The starting design is an 81-residue helical minibinder directed at a response regulator transcription factor from Clostridium.

Target sequence: MYKSIDWSDKDVFIEKIFKNKEELLNFTRKEKEIVKEIASGLTNKEIAKKLFISEGAVKRYISSILNKTGFARRIQIAMFYLNGTVV

Starting design: PSREEKRRVRREIFRAYRGVLVRLARKNPGFRGEFEELIETLDRIIAAADVAGPEQGDVIDSAFMRLFLRARRVRRRIAAQ

Predicted complex (target, then binder):
């Protein structure tokens, strides 16, 4: 069961959101494309259209990424991606 | 994780981030209005999530990520001061 997330508590947030950092660095090329689009705020339908794949394929890629990272939600994937690009 | 667990995790993330926006508004009086608009938007997203069906999950998450990106731009302007 997930604990309540306190964004002002950086250590707890980092542990919950950004654990398995190395696993994200080992993403396949397609998985990296999917992460970028989730972080841009796109829906599965929009991602499917942009990348010329089915929505079913998008869902499978996202499931794979969630399994690799241990995250429960795609928004955690996106936050992890964006934090790696913040000063 | 079950659908119920996924919904609870989402709600906890949204509520936690709401607290972050409230704190940022308090710490940065010159940007209070911008953070208050973001908080109002987040409250609408939370309300929509409470009534959303399972197939609407990515749409709700997309709306939150767009809000998160808006907040990130404000935070970067603060950091640049």
């Amino acid at each position: 069961m997930y604990k309540s997330i306190d964004w002002s508590d950086k250590d707890v947030f980092i542990e919950k959101i950004f654990k398995n950092k190395e696993e994200l660095l080992n993403f396949t090329r397609k998985e990296k494309e999917i992460v970028k689009e989730i972080a841009s705020g796109l829906t599965n339908k929009e991602i499917a259209k942009k990348l010329f794949i089915s929505e079913g394929a998008v869902k499978r890629y996202i499931s794979s990424i969630l399994n690799k990272t241990g995250f429960a939600r795609r928004i955690q994937i996106a936050m992890f991606y964006l934090n790696g690009t913040v000063v | 994780p079950s659908r119920e667990e996924k919904r609870r995790v989402r709600r906890e993330i949204f509520r936690a981030y709401r607290g972050v926006l409230v704190r940022l508004a308090r710490k940065n009086p010159g940007f209070r209005g911008e953070f208050e608009e973001l908080i109002e938007t987040l409250d609408r997203i939370i309300a929509a999530a409470d009534v959303a069906g399972p197939e609407q999950g990515d749409v709700i998450d997309s709306a939150f990520m767009r809000l998160f990106l808006r907040a990130r731009r404000v935070r970067r302007r603060i950091a640049a001061q």

The structures and the changes in binding described here all come from computation, not from experiment.

The binder lies against the target with its first and third helices. From helix 1, I13 and F14 meet the target's I75, while K6, V9 and R10 gather around its R73. From helix 3, F64, M65 and F68 cover a hydrophobic patch formed by the target's I75, A78, M79 and L82. Polar contacts border this patch. Binder D58 hydrogen-bonds to the backbone of target N44, and binder S62 and R66 to that of target G41. Salt bridges join binder D61 to target R73 and binder R66 to target E46. Changes always refer to binder residues, and the starting design is the first running best.

Round 1 makes E12W in helix 1, and the predicted effect is strongly negative. The glutamate only grazes the target's Y2, and with tryptophan the model finds no reliable placement for the binder. A bulky ring may be hard to accommodate at this edge, but so faint an original contact explains little. The change is discarded.

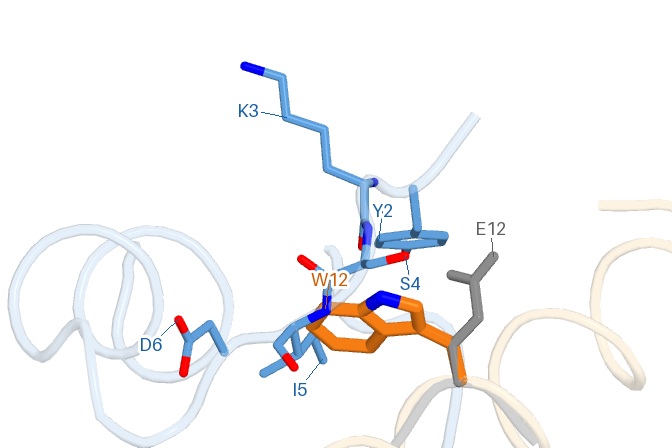
E12W, laid onto the earlier pose near target Y2 to D6, with the old side chain gray, the new one orange and the target's residues blue. Dashes in these pictures mark polar contacts in a single prediction; the text counts only contacts that most of the models share.

In round 2, R10Y+R66A is predicted to be highly deleterious, and neither change is kept. Binder R10 lies against the like-charged target R73, whereas binder R66 bonds to both G41 and E46 on the target. The variant has no dependable pose. Alanine can make neither of R66's bonds, a plausible cause, although tyrosine may share the blame.

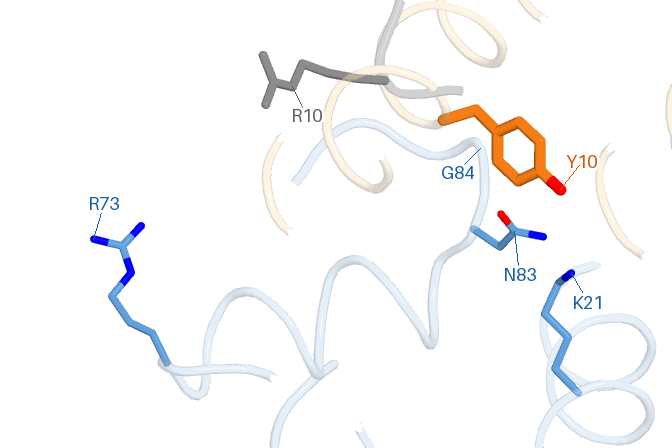
R10Y, with target K21, R73, N83 and G84.

Round 3 brings R10A+N28H, which is expected to enhance affinity. Alanine still touches the target's R73 but no longer places a positive charge beside it. Binder position 28, in a loop, has no lasting target contact as either residue, and binder F64 loses touch with target M79. Relief of repulsion is the likeliest source of the gain, though the changes are not tested apart. This variant becomes the running best.

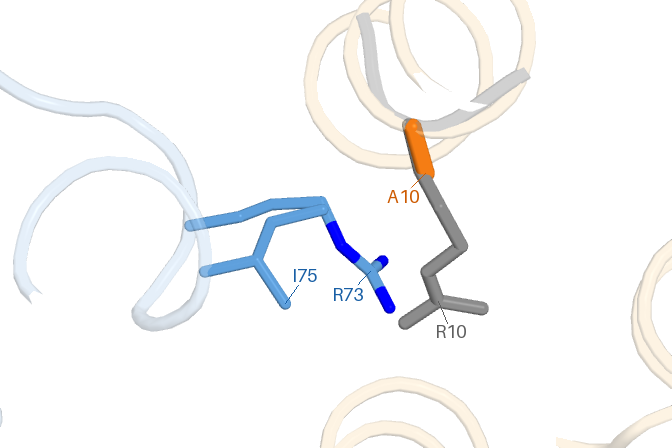
R10A beside target R73 and I75, with the old binder laid onto the new pose.

R75K, in round 4, is predicted to be beneficial and is carried forward. The helix 3 arginine only brushes the target's W7, the lysine makes no persistent contact, and binder K6 stops resting against target R73. These contacts do not account for the improvement.

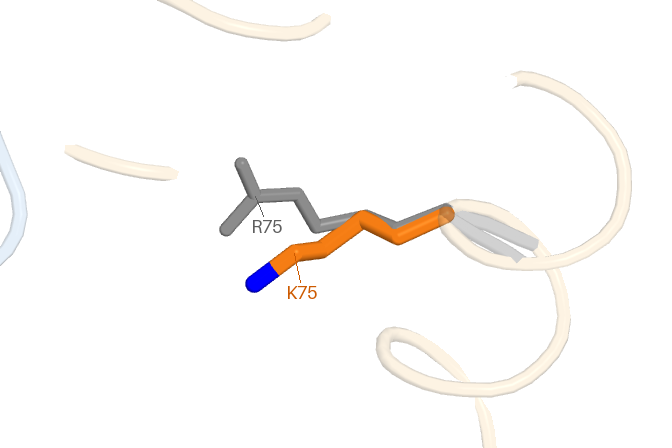
R75K, with the old binder laid onto the new pose and no target residue close enough to draw.

Round 5 introduces F68Y, which is predicted to stabilize the complex. The helix 3 ring keeps its place against the target's M79 and L82, and the added hydroxyl hydrogen-bonds to target N83. Tyrosine appears to suit the rim of a hydrophobic patch, where its ring can cover nonpolar groups while its tip reaches a polar one. Y68 joins the running best.

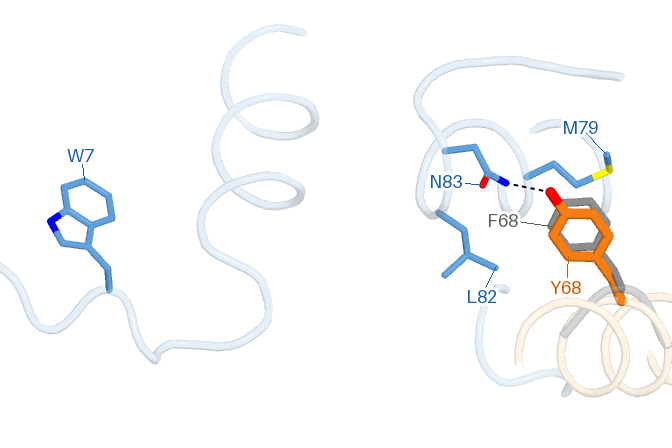
F68Y, with target W7, M79, L82 and N83.

For V59A+F64Y in round 6, the predicted effect is strongly negative. Binder position 59 gives up a marginal contact with target T43, and Y64 meets target I75 as phenylalanine did. Unlike the hydroxyl at position 68, this one gains no hydrogen bond to the target, so it may be costly to bury. The smaller side chain at 59 could also matter, and the pair is dropped.

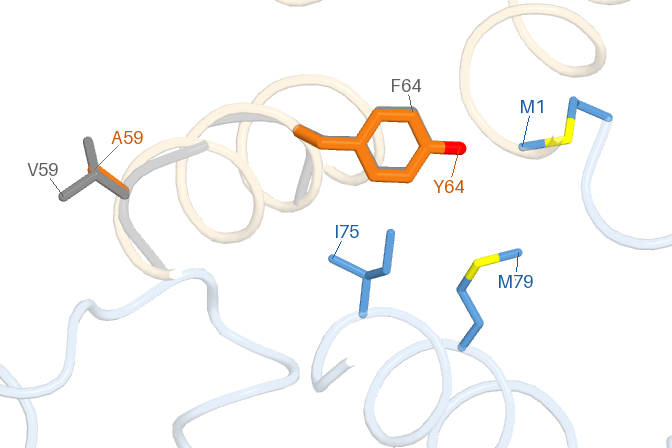
V59A+F64Y near target M1, I75 and M79, with the old binder laid onto the new pose.

Round 7 tests F14E, which is expected to reduce affinity sharply. The helix 1 phenylalanine rests on the target's I75, but glutamate holds no contact with the target. Replacing a nonpolar ring with a charge probably strips cover from I75, and may also loosen the binder's own core. F14 stays.

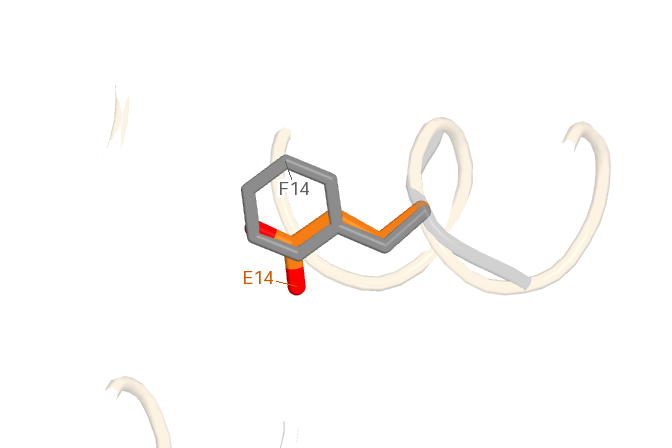
F14E, with the old binder laid onto the new pose and no target residue close enough to draw.

S62N+F64L, in round 8, is predicted to destabilize the complex greatly and is set aside. In the running best, S62 hydrogen-bonds to the backbone of target G41 and touches target T43, while F64 lies on target I75. The variant cannot be placed with confidence, so either helix 3 change could be responsible.

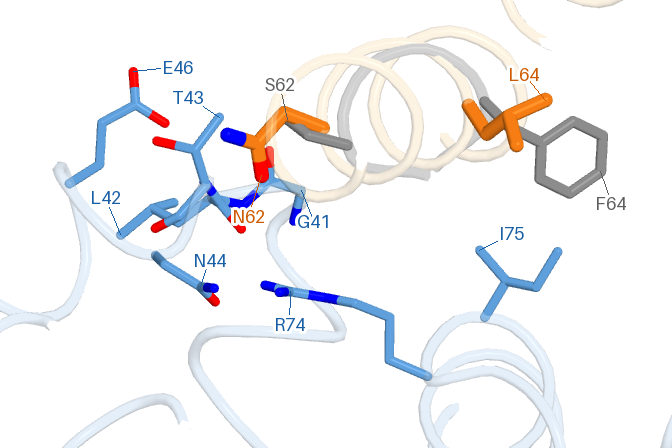
S62N+F64L laid onto the earlier pose, with target G41 to N44, E46, R74 and I75.

Round 9 makes S62N alone, and it is predicted to be highly deleterious. Asparagine still touches target T43 but loses the bond to G41. Nearby, binder D58 parts from target N44, and binder R66 no longer nestles against G41. New backbone hydrogen bonds from binder K6 and G57 to target R73 do not compensate. Serine's short reach seems to let helix 3 sit close to this target loop, and it is retained. Because S62N suffices for a large predicted loss, round 8 says little about F64L.

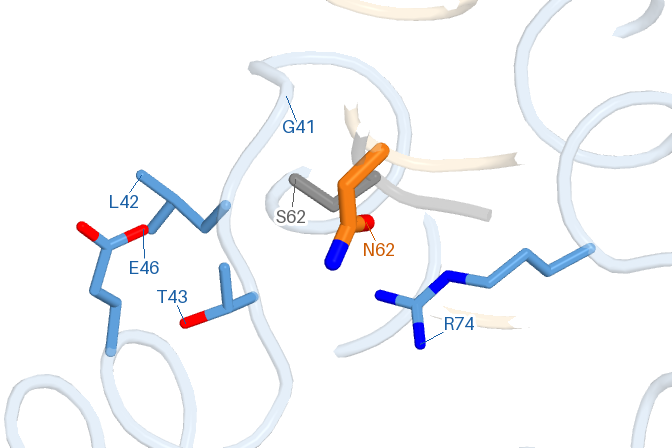
S62N, with target G41, L42, T43, E46 and R74.

With R66E in round 10, affinity is expected to fall steeply. No credible pose emerges. Glutamate cannot donate arginine's hydrogen bond to the backbone of target G41, and it would face target E46 with a like charge. Together with round 2, this suggests that the arginine is an anchor, and it remains in place.

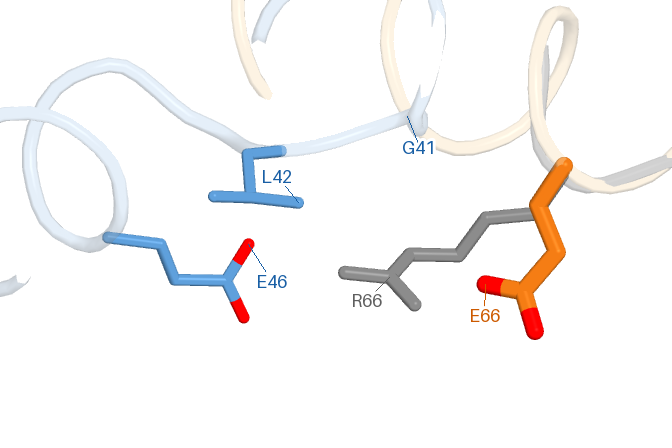
R66E laid onto the earlier pose, with target G41, L42 and E46.

Round 11 combines E37R+M65I, and the predicted effect is positive. Isoleucine keeps methionine's contacts with target I75 and A78 and adds target A39 and G41. Binder position 37, in helix 2, stays clear of the interface. Elsewhere, binder K6 gains a backbone hydrogen bond to target R73, and binder R23 a salt bridge to target D9. The branched side chain may fit its site more snugly, although its contribution is not isolated. Both changes enter the running best.

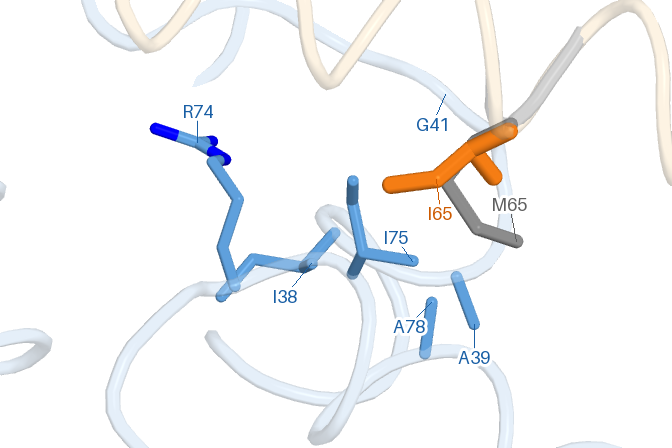
M65I among target I38, A39, G41, R74, I75 and A78, with the old binder laid onto the new pose.

E36L, in round 12, is predicted to be neutral and is not adopted. Neither side chain at this helix 2 position engages the target. The pose shifts and the salt bridge from binder R23 to target D9 disappears, which suggests that this bridge contributes little.

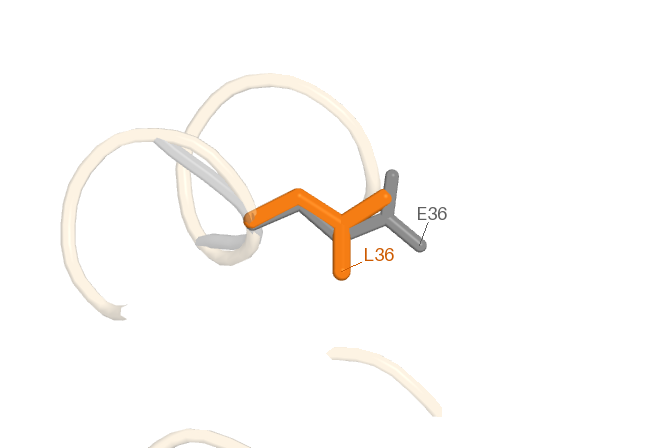
E36L, with the old binder laid onto the new pose and no target residue close enough to draw.

In round 13, R7N+A10M is expected to leave affinity about the same. Binder position 7 skims target R73 before and after, and methionine touches R73 as alanine did. Binder F64 regains target M79, while the R23 bridge is lost. The result fits the idea that lack of positive charge matters more than small size at position 10. The running best is unchanged.

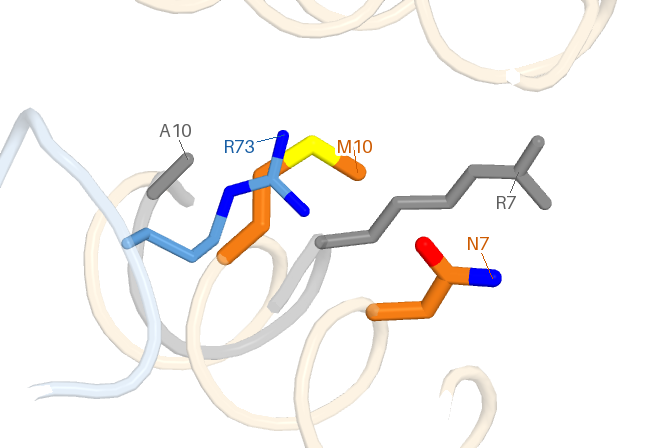
R7N+A10M beside target R73.

Round 14 pairs D58T+F64V, which is predicted to destabilize the complex. Threonine stays against target R74 but loses aspartate's hold on target N44, and valine still reaches target I75. The bond from binder S62 to target G41 and the R23 bridge also go. New contacts, from binder I13, G57 and D61 to target V87, R73 and I75 respectively, do not make up the difference. A weaker grip on the target's backbone, a smaller side chain at 64, or both could be the cause. The pair is rejected.

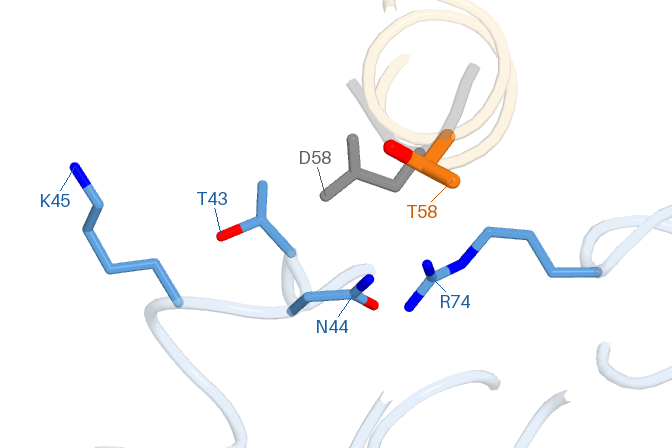
D58T, with target T43, N44, K45 and R74.

The predicted effect of I65V+K75Q in round 15 is negligible, so it is not kept. Valine retains target A39 and G41 but no longer reaches I75 and A78, and binder position 75 remains out of contact. As the pose shifts, binder V9 meets target Q76, binder D61 bonds to the backbone of target I75, and the R23 bridge breaks. The new contacts may offset the shorter side chain.

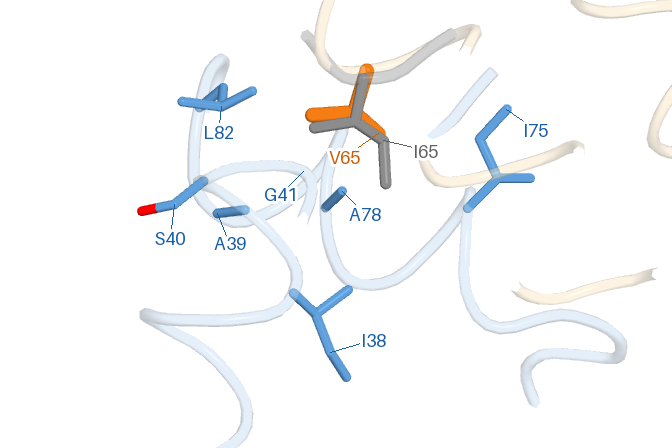
I65V, with target I38 to G41, I75, A78 and L82.

Round 16 makes I13V+F64L, which is expected to reduce affinity severely. V13 still touches target F13 and I75, and L64 still touches I75. However, binder F14 loses I75 and the R23 bridge is absent, while binder R72 settles against target L82. Shrinking both side chains may thin the hydrophobic cluster around I75, though neither can be blamed individually. Both are left behind.

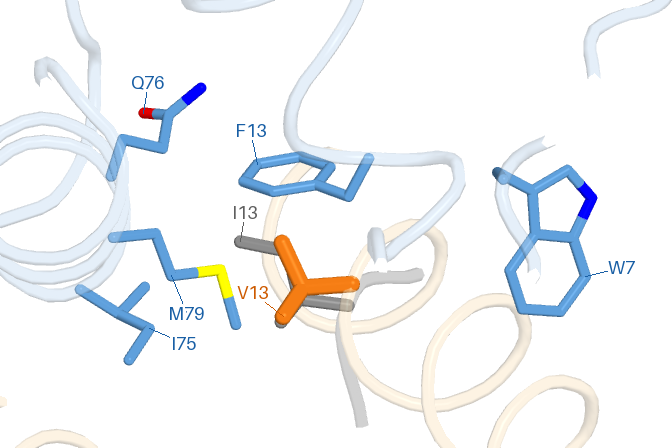
I13V, with target W7, F13, I75, Q76 and M79.

I13Y, in round 17, is predicted to be neutral. Tyrosine preserves the contacts with target F13 and I75 and extends to target I17 and Q76, while the R23 bridge lapses. The site seems to have room for a ring, but wider contact brings no computed gain, and I13 stays.

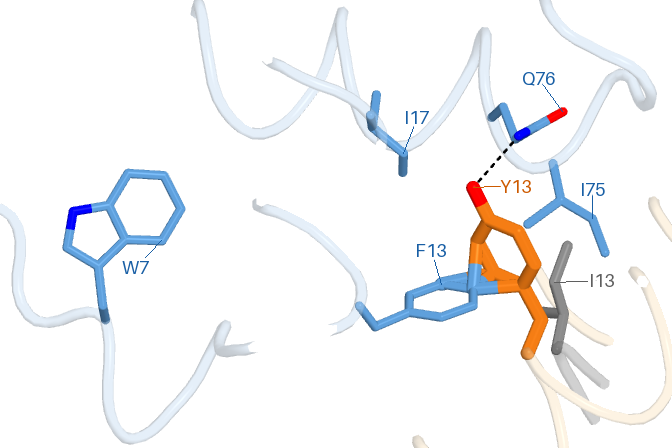
I13Y, with target W7, F13, I17, I75 and Q76.

In round 18, R72V is expected to have little effect on affinity. The helix 3 arginine by now only grazes target L82, and valine has no lasting contact. The R23 bridge is again lost. Position 72 appears peripheral, and the change is not taken up.

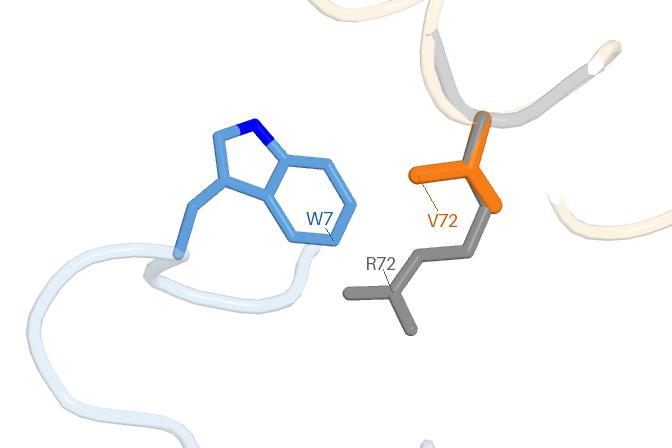
R72V near target W7, with the old binder laid onto the new pose.

The overall best is the design from round 11, which carries R10A+N28H+E37R+M65I+F68Y+R75K. Its interface is modelled with confidence, and it is predicted to bind far better than the starting design.

Final design: PSREEKRRVAREIFRAYRGVLVRLARKHPGFRGEFERLIETLDRIIAAADVAGPEQGDVIDSAFIRLYLRARRVKRRIAAQ

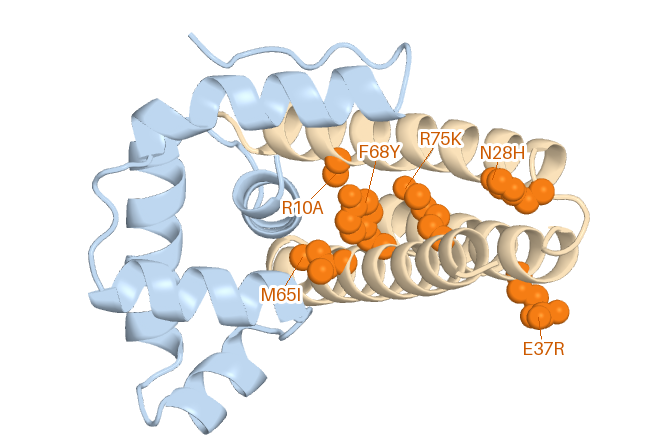
The final complex, with the target pale blue, the binder pale orange and the side chains that differ from the start as orange spheres.

The predictions favor a binder that surrounds the target's I75 with hydrophobic side chains: isoleucine or tyrosine at position 13, phenylalanine at 14 and 64, and a branched aliphatic residue at 65. Every variant that replaces F64 fares worse, although each also carries a second change. At position 68, they favor a tyrosine that covers target M79 and L82 and bonds to N83.

Along the target's G41 to E46, the predictions favor a small serine at binder position 62, arginine at 66 and, less certainly, aspartate at 58. Beside target R73, they favor an uncharged residue at position 10, with the D61 salt bridge present, though untested. They disfavor a negative charge at 14 or 66, asparagine at 62, tryptophan at 12, and shrinking 13 and 64 together.